# Shaping a nanobody against the histidine utilization repressor

The target is the histidine utilization repressor of Enterobacteriaceae, possibly just one domain of it.

Target sequence: MYSSRSRSAPAPFYETVKQDICKKIADGVWQPHDRIPSEAELVAQYGFSRMTINRALRELTDEGWLVRLQGVGTFVAEPKRPVRAV

Starting nanobody: DVQLVESGGGLVQAGGSLRVSCAASGRTDSISIMGWFRQAPGKEREFVAAIWWRVGIAYYADSVKGRFTISRDSAKNTVYLQMNSLKPEDTAVYYCAAFSINRALLSGRTDVSDYWGQGTQVTVSS

Folding the sequences together gives this model.
């Protein structure tokens, strides 16, 4: 049984990028506060369209995996604390 | 709700050194990263250096690597920029910046708030 294989249809390209970035973070390849490659660099690395890479990065930022600091770069966010709002 | 006050700017000869400081006040508990930007006459504001507040990891623009060092004093809520081997092209207004990364979980969004000081002039004469 292959852990990378799925029984459903292949994931859209942006979802593949999201999964790969999340795996790098989970595996510790990228740690909190690390600056990730720029959008242009990621386009070159993955070979996907700029729109695909942009969507993946925007969704990861919205989900709290990444943070963009204007003029500085895009960084791996600190892990969310499991604290419920009252 | 965060106020930033820069100090330590001035006139220095090329090859000299200068240290600028930025004291934060107000809701400083929310600050995640602090840093320095600069703007020379007729140019756009550019990144100089930044430091993650809790862990102390620093990043530098290529133009200042090896010459500038950013550091922080957590007890004083103050960030410093030590500028060595200064060149005339380092002449600029240096702005302190702080960024708060908010945990408010609004539909999966992370919000960033930025705060800026009024700037301190650094002039490097040839």
């Amino acid at each position: 049984m292959y852990s990378s294989r799925s029984r459903s249809a292949p994931a859209p390209f942006y979802e593949t990028v999201k999964q790969d970035i999340c795996k790098k973070i989970a595996d510790g390849v990228w740690q909190p506060h690390d600056r990730i490659p720029s959008e242009a660099e990621l386009v070159a690395q993955y070979g996907f369209s700029r729109m695909t890479i942009n969507r993946a990065l925007r969704e990861l930022t919205d989900e709290g995996w990444l943070v963009r600091l204007q003029g500085v770069g895009t960084f791996v966010a600190e892990p969310k604390r499991p604290v419920r709002a009252v | 709700d965060v106020q930033l006050v820069e100090s330590g700017g001035g006139l220095v000869q090329a090859g000299g050194s200068l240290r600028v400081s930025c004291a934060a006040s107000g809701r400083t508990d929310s600050i995640s990263i602090m840093g320095w930007f600069r703007q020379a006459p007729g140019k756009e504001r550019e990144f100089v250096a930044a430091i993650w507040w809790r862990v102390g990891i620093a990043y530098y623009a290529d133009s200042v690597k090896g010459r500038f060092t950013i550091s922080r004093d957590s007890a004083k809520n103050t960030v410093y920029l030590q500028m060595n081997s200064l060149k005339p092209e380092d002449t600029a207004v240096y702005y302190c910046a702080a960024f708060s990364i908010n945990r408010a979980l609004l539909s999966g969004r992370t919000d960033v708030s930025d705060y800026w000081g009024q700037g301190t002039q650094v002039t490097v004469s040839s």

The site combines strands bearing the target's V67, L69 and F75 with loops bearing H33, R35, G64, V72 and E78. The starting binder sets CDR2 against H33 and F75, CDR1 and CDR3 against L69, and two framework phenylalanines against V72. Numbering is sequential along each chain, with no antibody scheme.

All structures and binding effects here come from computation, not experiment. Each step alters the running best, initially the starting nanobody, and is compared with it.

## Step 1. What does W52S/Y59L/F99V/R103Y do?

Prediction: It is expected to hurt. The binder's W52 and Y59 in CDR2 both hydrogen-bond to the target's H33 backbone and rest on F75, while F99 in CDR3 covers target L69. The variant has no reliable pose. Losing three aromatic rings plausibly strips away too much packing, though no single change can be blamed.

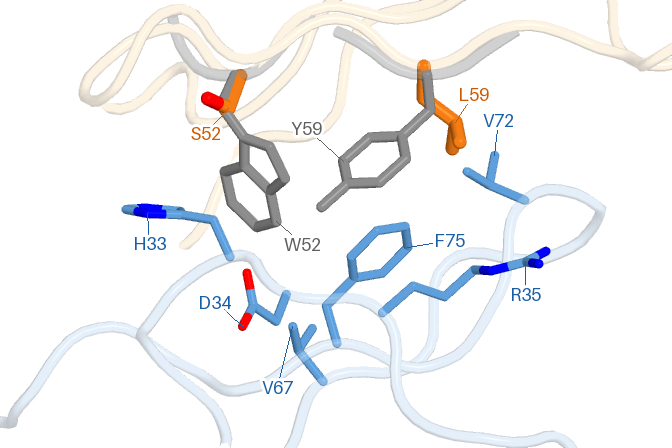
Y59L and W52S, overlaid on the earlier pose near target H33, R35 and F75, with old side chains gray, new ones orange and target residues blue. Here and below, any dashes link polar atoms that lie close in one sampled model; only those that persist from model to model count as bonds in the text.

## Step 2. How does W52N/G108K/R109H fare?

Prediction: These changes should hurt, and the binder's placement becomes uncertain. Asparagine can hydrogen-bond but probably cannot replace tryptophan's broad cover of target H33, V67 and F75. The two CDR3 changes, both near target D62, may also contribute.

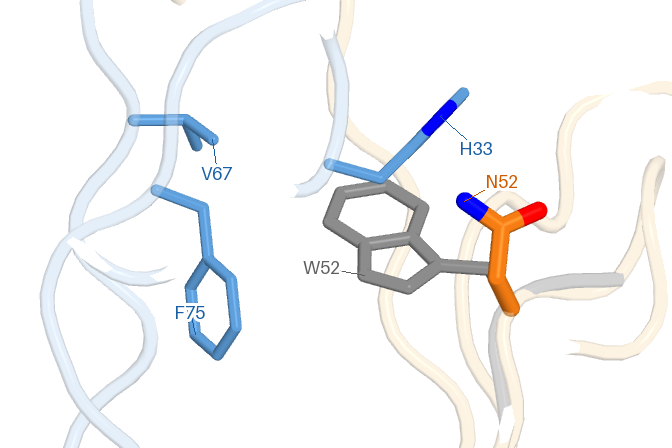
W52N overlaid on the earlier pose, with target H33, V67 and F75.

## Step 3. What comes of T110I?

Prediction: It is expected to help greatly, and becomes the running best. Threonine at this CDR3 position only grazes the target's T61 and G64, whereas isoleucine settles against G64 and V67. The binder's R103 also gains a hydrogen bond to the G64 backbone. A longer, nonpolar side chain seems to fill the space beside V67 and steady the loop.

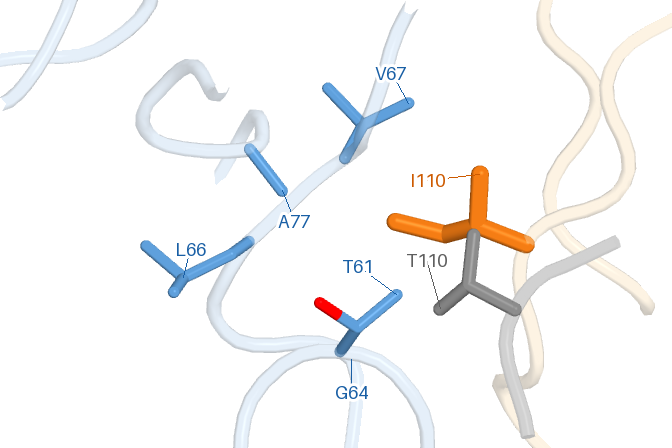
T110I with target T61, G64 and V67.

## Step 4. What about V55S/I57K/F99Y/S107T?

Prediction: The set is expected to help, and is carried forward. In CDR2, S55 keeps valine's contact with target H33 and adds a hydrogen bond. K57 replaces an isoleucine that hardly reaches H33: it lies against that ring, hydrogen-bonds to the target's P32 backbone and forms a salt bridge with D34. In CDR3, Y99 still covers target L69 and V72, and position 107 stays off the interface. The new polar contacts are a likely reason, but neither CDR2 change is tested alone.

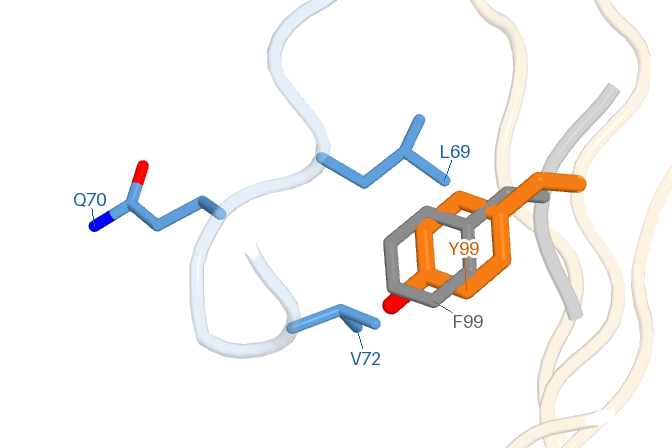
F99Y with target L69, Q70 and V72.

## Step 5. Where does I33V/R54S/S100D lead?

Prediction: Together these should help, giving a new running best. The binder's V33 in CDR1 meets target L69 as isoleucine did, and D100 in CDR3, like the serine before it, has no lasting contact. R54S in CDR2 gives up a salt bridge to target E78. The binder's W52 regains packing on target V67 but loses its bond to the H33 backbone. These contacts do not explain the gain.

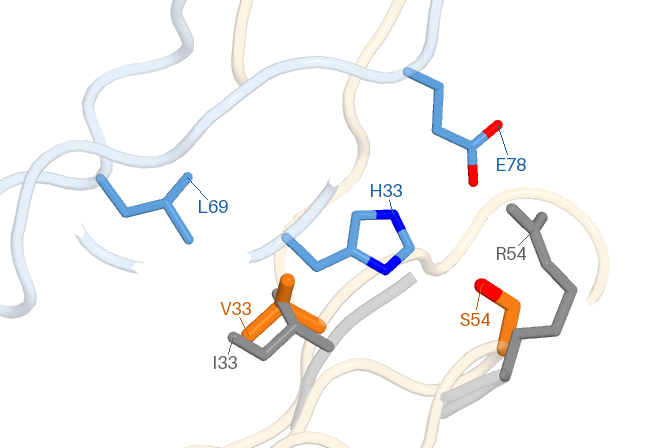
I33V and R54S with target H33, L69 and E78.

## Step 6. What follows from Y59S/G108E/I110L?

Prediction: Expect it to hurt badly. The binder's Y59 by now hydrogen-bonds to the backbones of target H33 and R35 and leans on D34, R35 and F75; serine retains only F75. L110 leaves the target's G64 and V67, and E108 finds no stable partner. The pose shifts, taking the binder's Y99 and I101 off target L69. Two anchors are probably weakened at once.

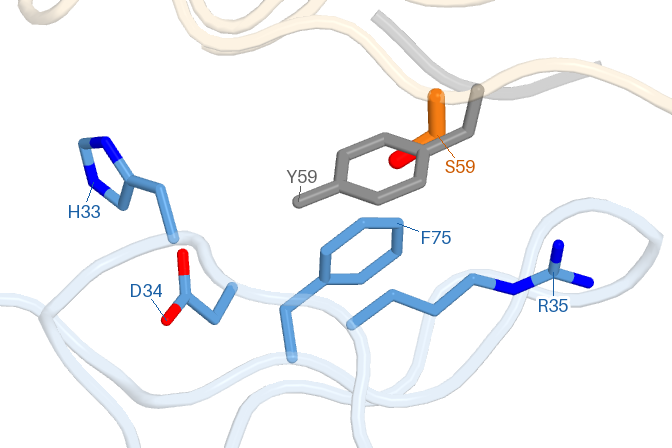
Y59S with target H33, D34, R35 and F75.

## Step 7. What does Y59F do?

Prediction: This change is expected to hurt severely. Phenylalanine still rests on target R35 and F75, but both backbone hydrogen bonds disappear. In CDR3, the binder's R103 also loses its hold on target G64, E78 and K80. Since only a hydroxyl is removed, that group appears to help position the whole binder.

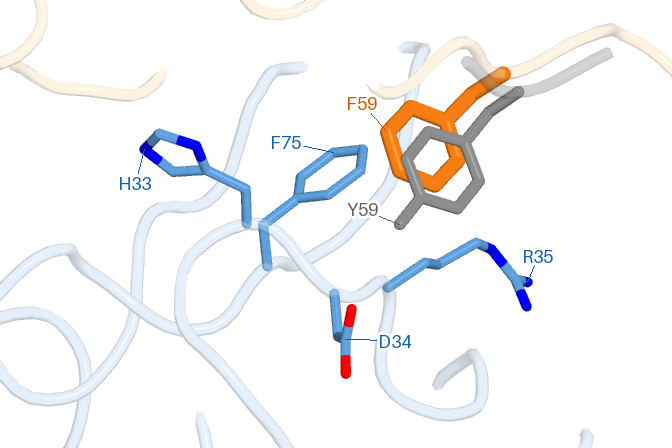
Y59F with target H33, D34, R35 and F75.

## Step 8. How does G108S/I110V turn out?

Prediction: The pair should hurt. V110 only brushes target T61, abandoning G64 and V67, and S108 loses glycine's faint contacts. The binder's R103 drops both backbone bonds, its W52 leaves target V67, and its K65 nears the like-charged target R35. Valine may be too short, though serine could also disturb the loop.

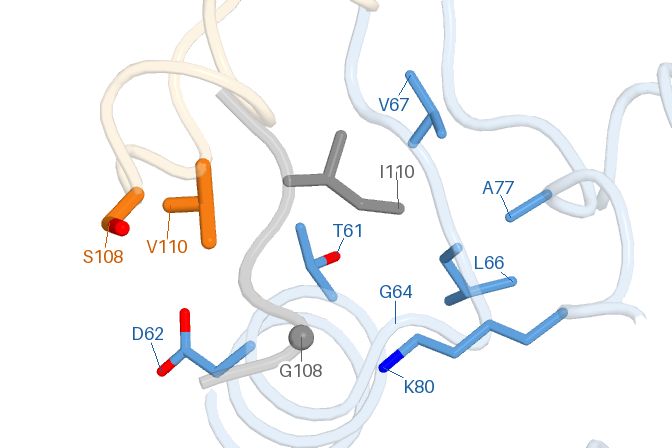
I110V and G108S with target T61, D62, G64 and V67.

## Step 9. What happens with Y59R?

Prediction: It is expected to hurt a great deal, leaving no dependable pose. Arginine can donate hydrogen bonds, but it lacks tyrosine's rigid ring and would bring a positive charge close to the target's R35. Either could account for the loss.

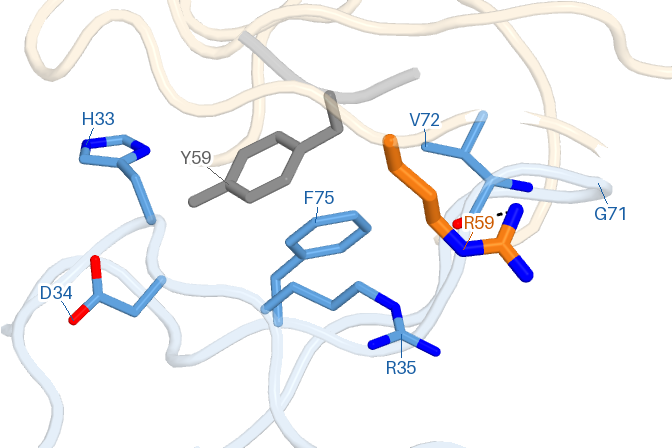
Y59R with target H33, D34, R35 and F75.

## Step 10. What is the effect of I101P/R103Y?

Prediction: These CDR3 changes should hurt heavily. The binder's I101 lies on target V67 and L69, while R103 hydrogen-bonds to the G64 and E78 backbones and rests against K80. Neither replacement holds a contact. The pose moves, and framework F37 leaves target G71 and V72. Proline may reshape the loop, and tyrosine lacks arginine's multiple hydrogen-bond donors.

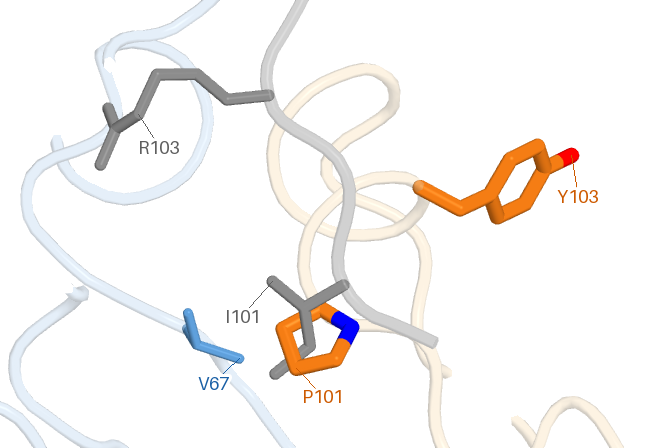
R103Y and I101P near target V67, with the old binder overlaid on the new pose.

## Step 11. How does Y99L/R103K/G108D compare?

Prediction: It is expected to hurt sharply. L99 scarcely reaches target L69, where tyrosine covered both L69 and V72. K103 keeps the charge but none of arginine's contacts, suggesting that the branched guanidinium group matters. D108 puts negative charge near target D62. The binder's F37 and I110 lose packing too, and the blame cannot be divided among the changes.

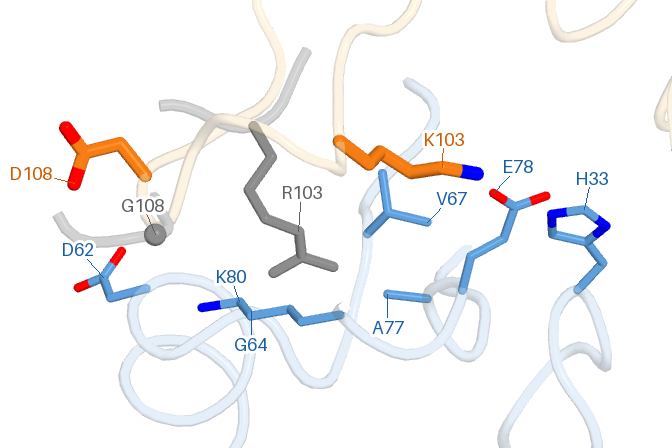
R103K and G108D with target D62, G64, E78 and K80.

## Step 12. What does Y59M bring?

Prediction: Methionine should hurt greatly, and no clear pose emerges. It could offer a nonpolar surface to target F75, but has neither a ring nor a hydroxyl for the H33 and R35 backbones. Hydrophobic bulk alone seems insufficient here.

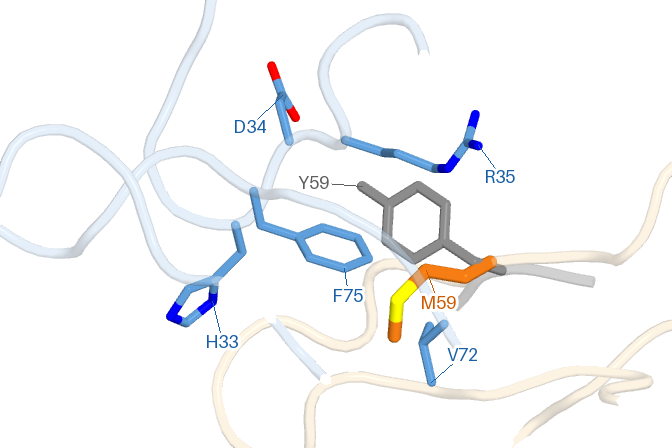
Y59M with target H33, R35 and F75.

## Step 13. What about A50W?

Prediction: This is expected to hurt badly. The binder's A50 in CDR2 lightly touches target V72, and with tryptophan there the complex has no trustworthy arrangement. The gap is probably too small for a large ring, since the binder's F37 and F47 already flank V72.

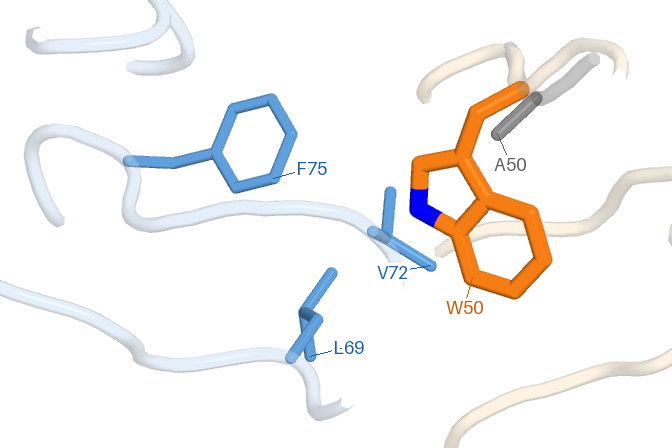
A50W with target L69, V72 and F75.

## Step 14. What comes of S55K/K57A/G108R?

Prediction: The trio should hurt severely, with the pose left unresolved. Alanine cannot make K57's salt bridge to target D34 or its bond to the P32 backbone, and lysine may crowd the spot where S55 bonds to target H33. G108R adds bulk to CDR3, so CDR2 need not be the only cause.

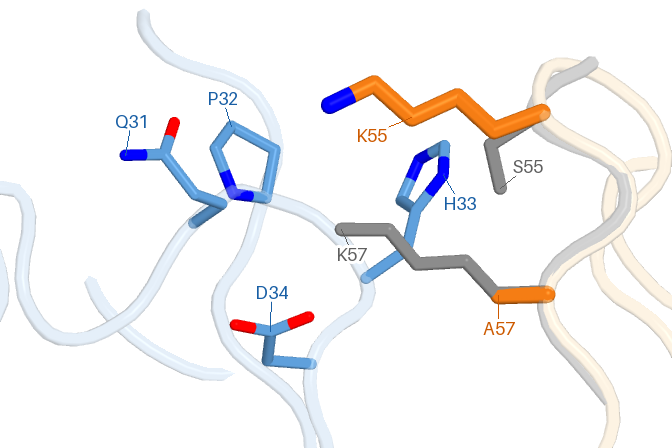
K57A and S55K overlaid on the earlier pose, with target P32, H33 and D34.

## Step 15. How does S55R/Y99V/R103K/V112N fare?

Prediction: Expect these to hurt substantially. No convincing pose remains, so explanations are tentative. The binder's Y99 and V112 both cover target L69; one shrinks and the other turns polar. The side chains bonding to target H33 and to the G64 and E78 backbones are replaced as well.

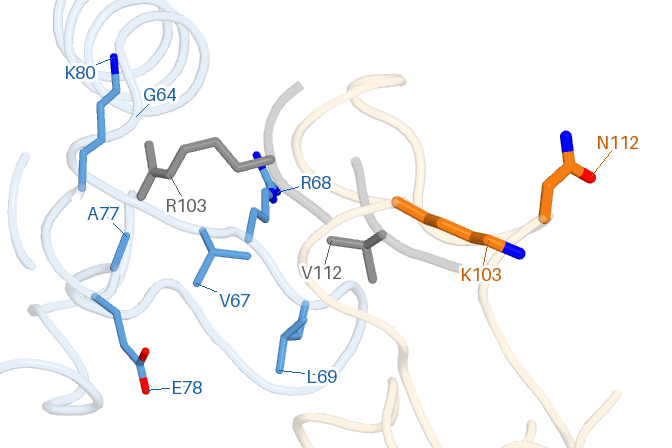
R103K and V112N overlaid on the earlier pose, with target G64, L69 and E78.

## Step 16. Where does S54G/Y59H/Y99D/G108D lead?

Prediction: It is expected to hurt greatly, and the binder has no settled placement. Histidine may be too short to reproduce Y59's backbone bonds, while D99 would put a charge against the target's nonpolar L69 and V72. The binder's S54 and G108 make only faint contacts, but their changes may matter too.

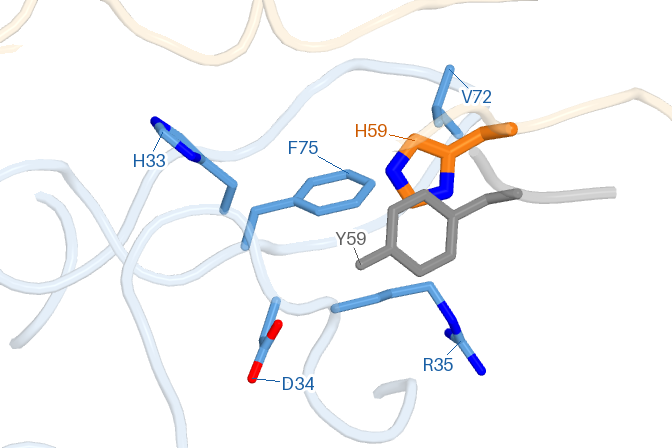
Y59H with target H33, R35 and F75.

## Step 17. What does W53L/D114Q do?

Prediction: The pair is expected to help, and is kept. Position 53 in CDR2 has no lasting target contact before or after. Q114 in CDR3 just reaches target Q70, which aspartate did not, and the binder's A50 now sits against target V72. These small differences do not clearly explain the gain.

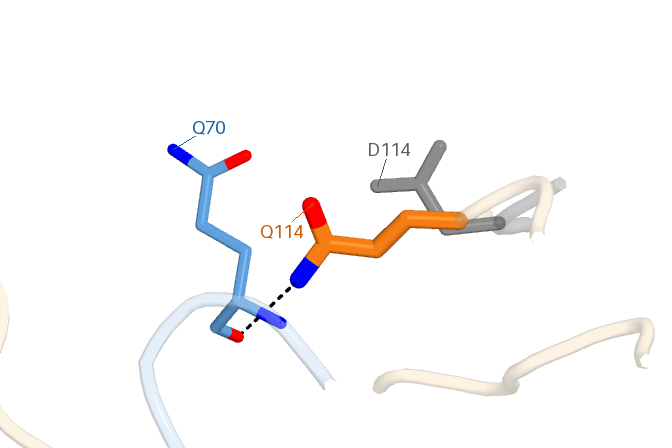
D114Q with target Q70.

## What does this target want from a binder?

The best design comes from step 17 and is predicted to bind far better than the start, with a confidently modelled interface. It carries I33V/W53L/R54S/V55S/I57K/F99Y/S100D/S107T/T110I/D114Q.

Final nanobody: DVQLVESGGGLVQAGGSLRVSCAASGRTDSISVMGWFRQAPGKEREFVAAIWLSSGKAYYADSVKGRFTISRDSAKNTVYLQMNSLKPEDTAVYYCAAYDINRALLTGRIDVSQYWGQGTQVTVSS

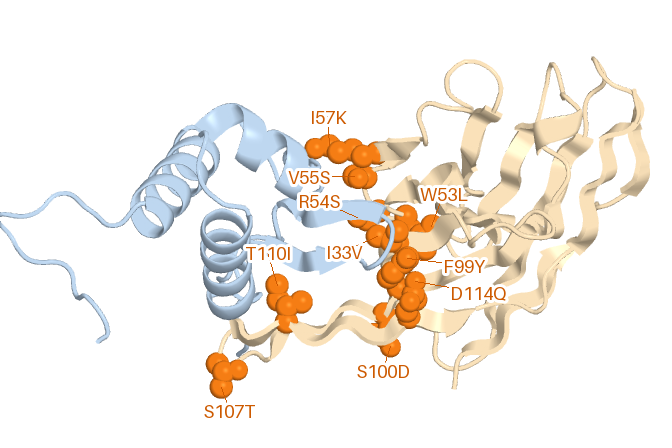
The final complex, with the target pale blue, the binder pale orange and side chains that differ from the start as orange spheres.

The predictions favor nonpolar cover for the target's V67, L69, V72 and F75. The binder supplies it with aromatic rings at F37, F47, W52 and Y99, and aliphatic side chains at V33, I101, I110 and V112. Isoleucine at 110 is the one gain traced to a single change.

Around that patch, they favor well-placed polar groups. Tyrosine at binder position 59 has the strongest support, offering a ring to target F75 and hydrogen bonds to the H33 and R35 backbones. The binder's small S55 and positive K57 suit the target's P32–D34 loop, and its R103 spans the G64 and E78 backbones, although these are only tested in combinations.

They argue against replacing the binder's Y59, even with phenylalanine, and against a bulky ring at 50. Less certainly, since other changes always accompany them, they discourage shrinking W52, losing the ring at 99, and replacing R103, G108 or I110.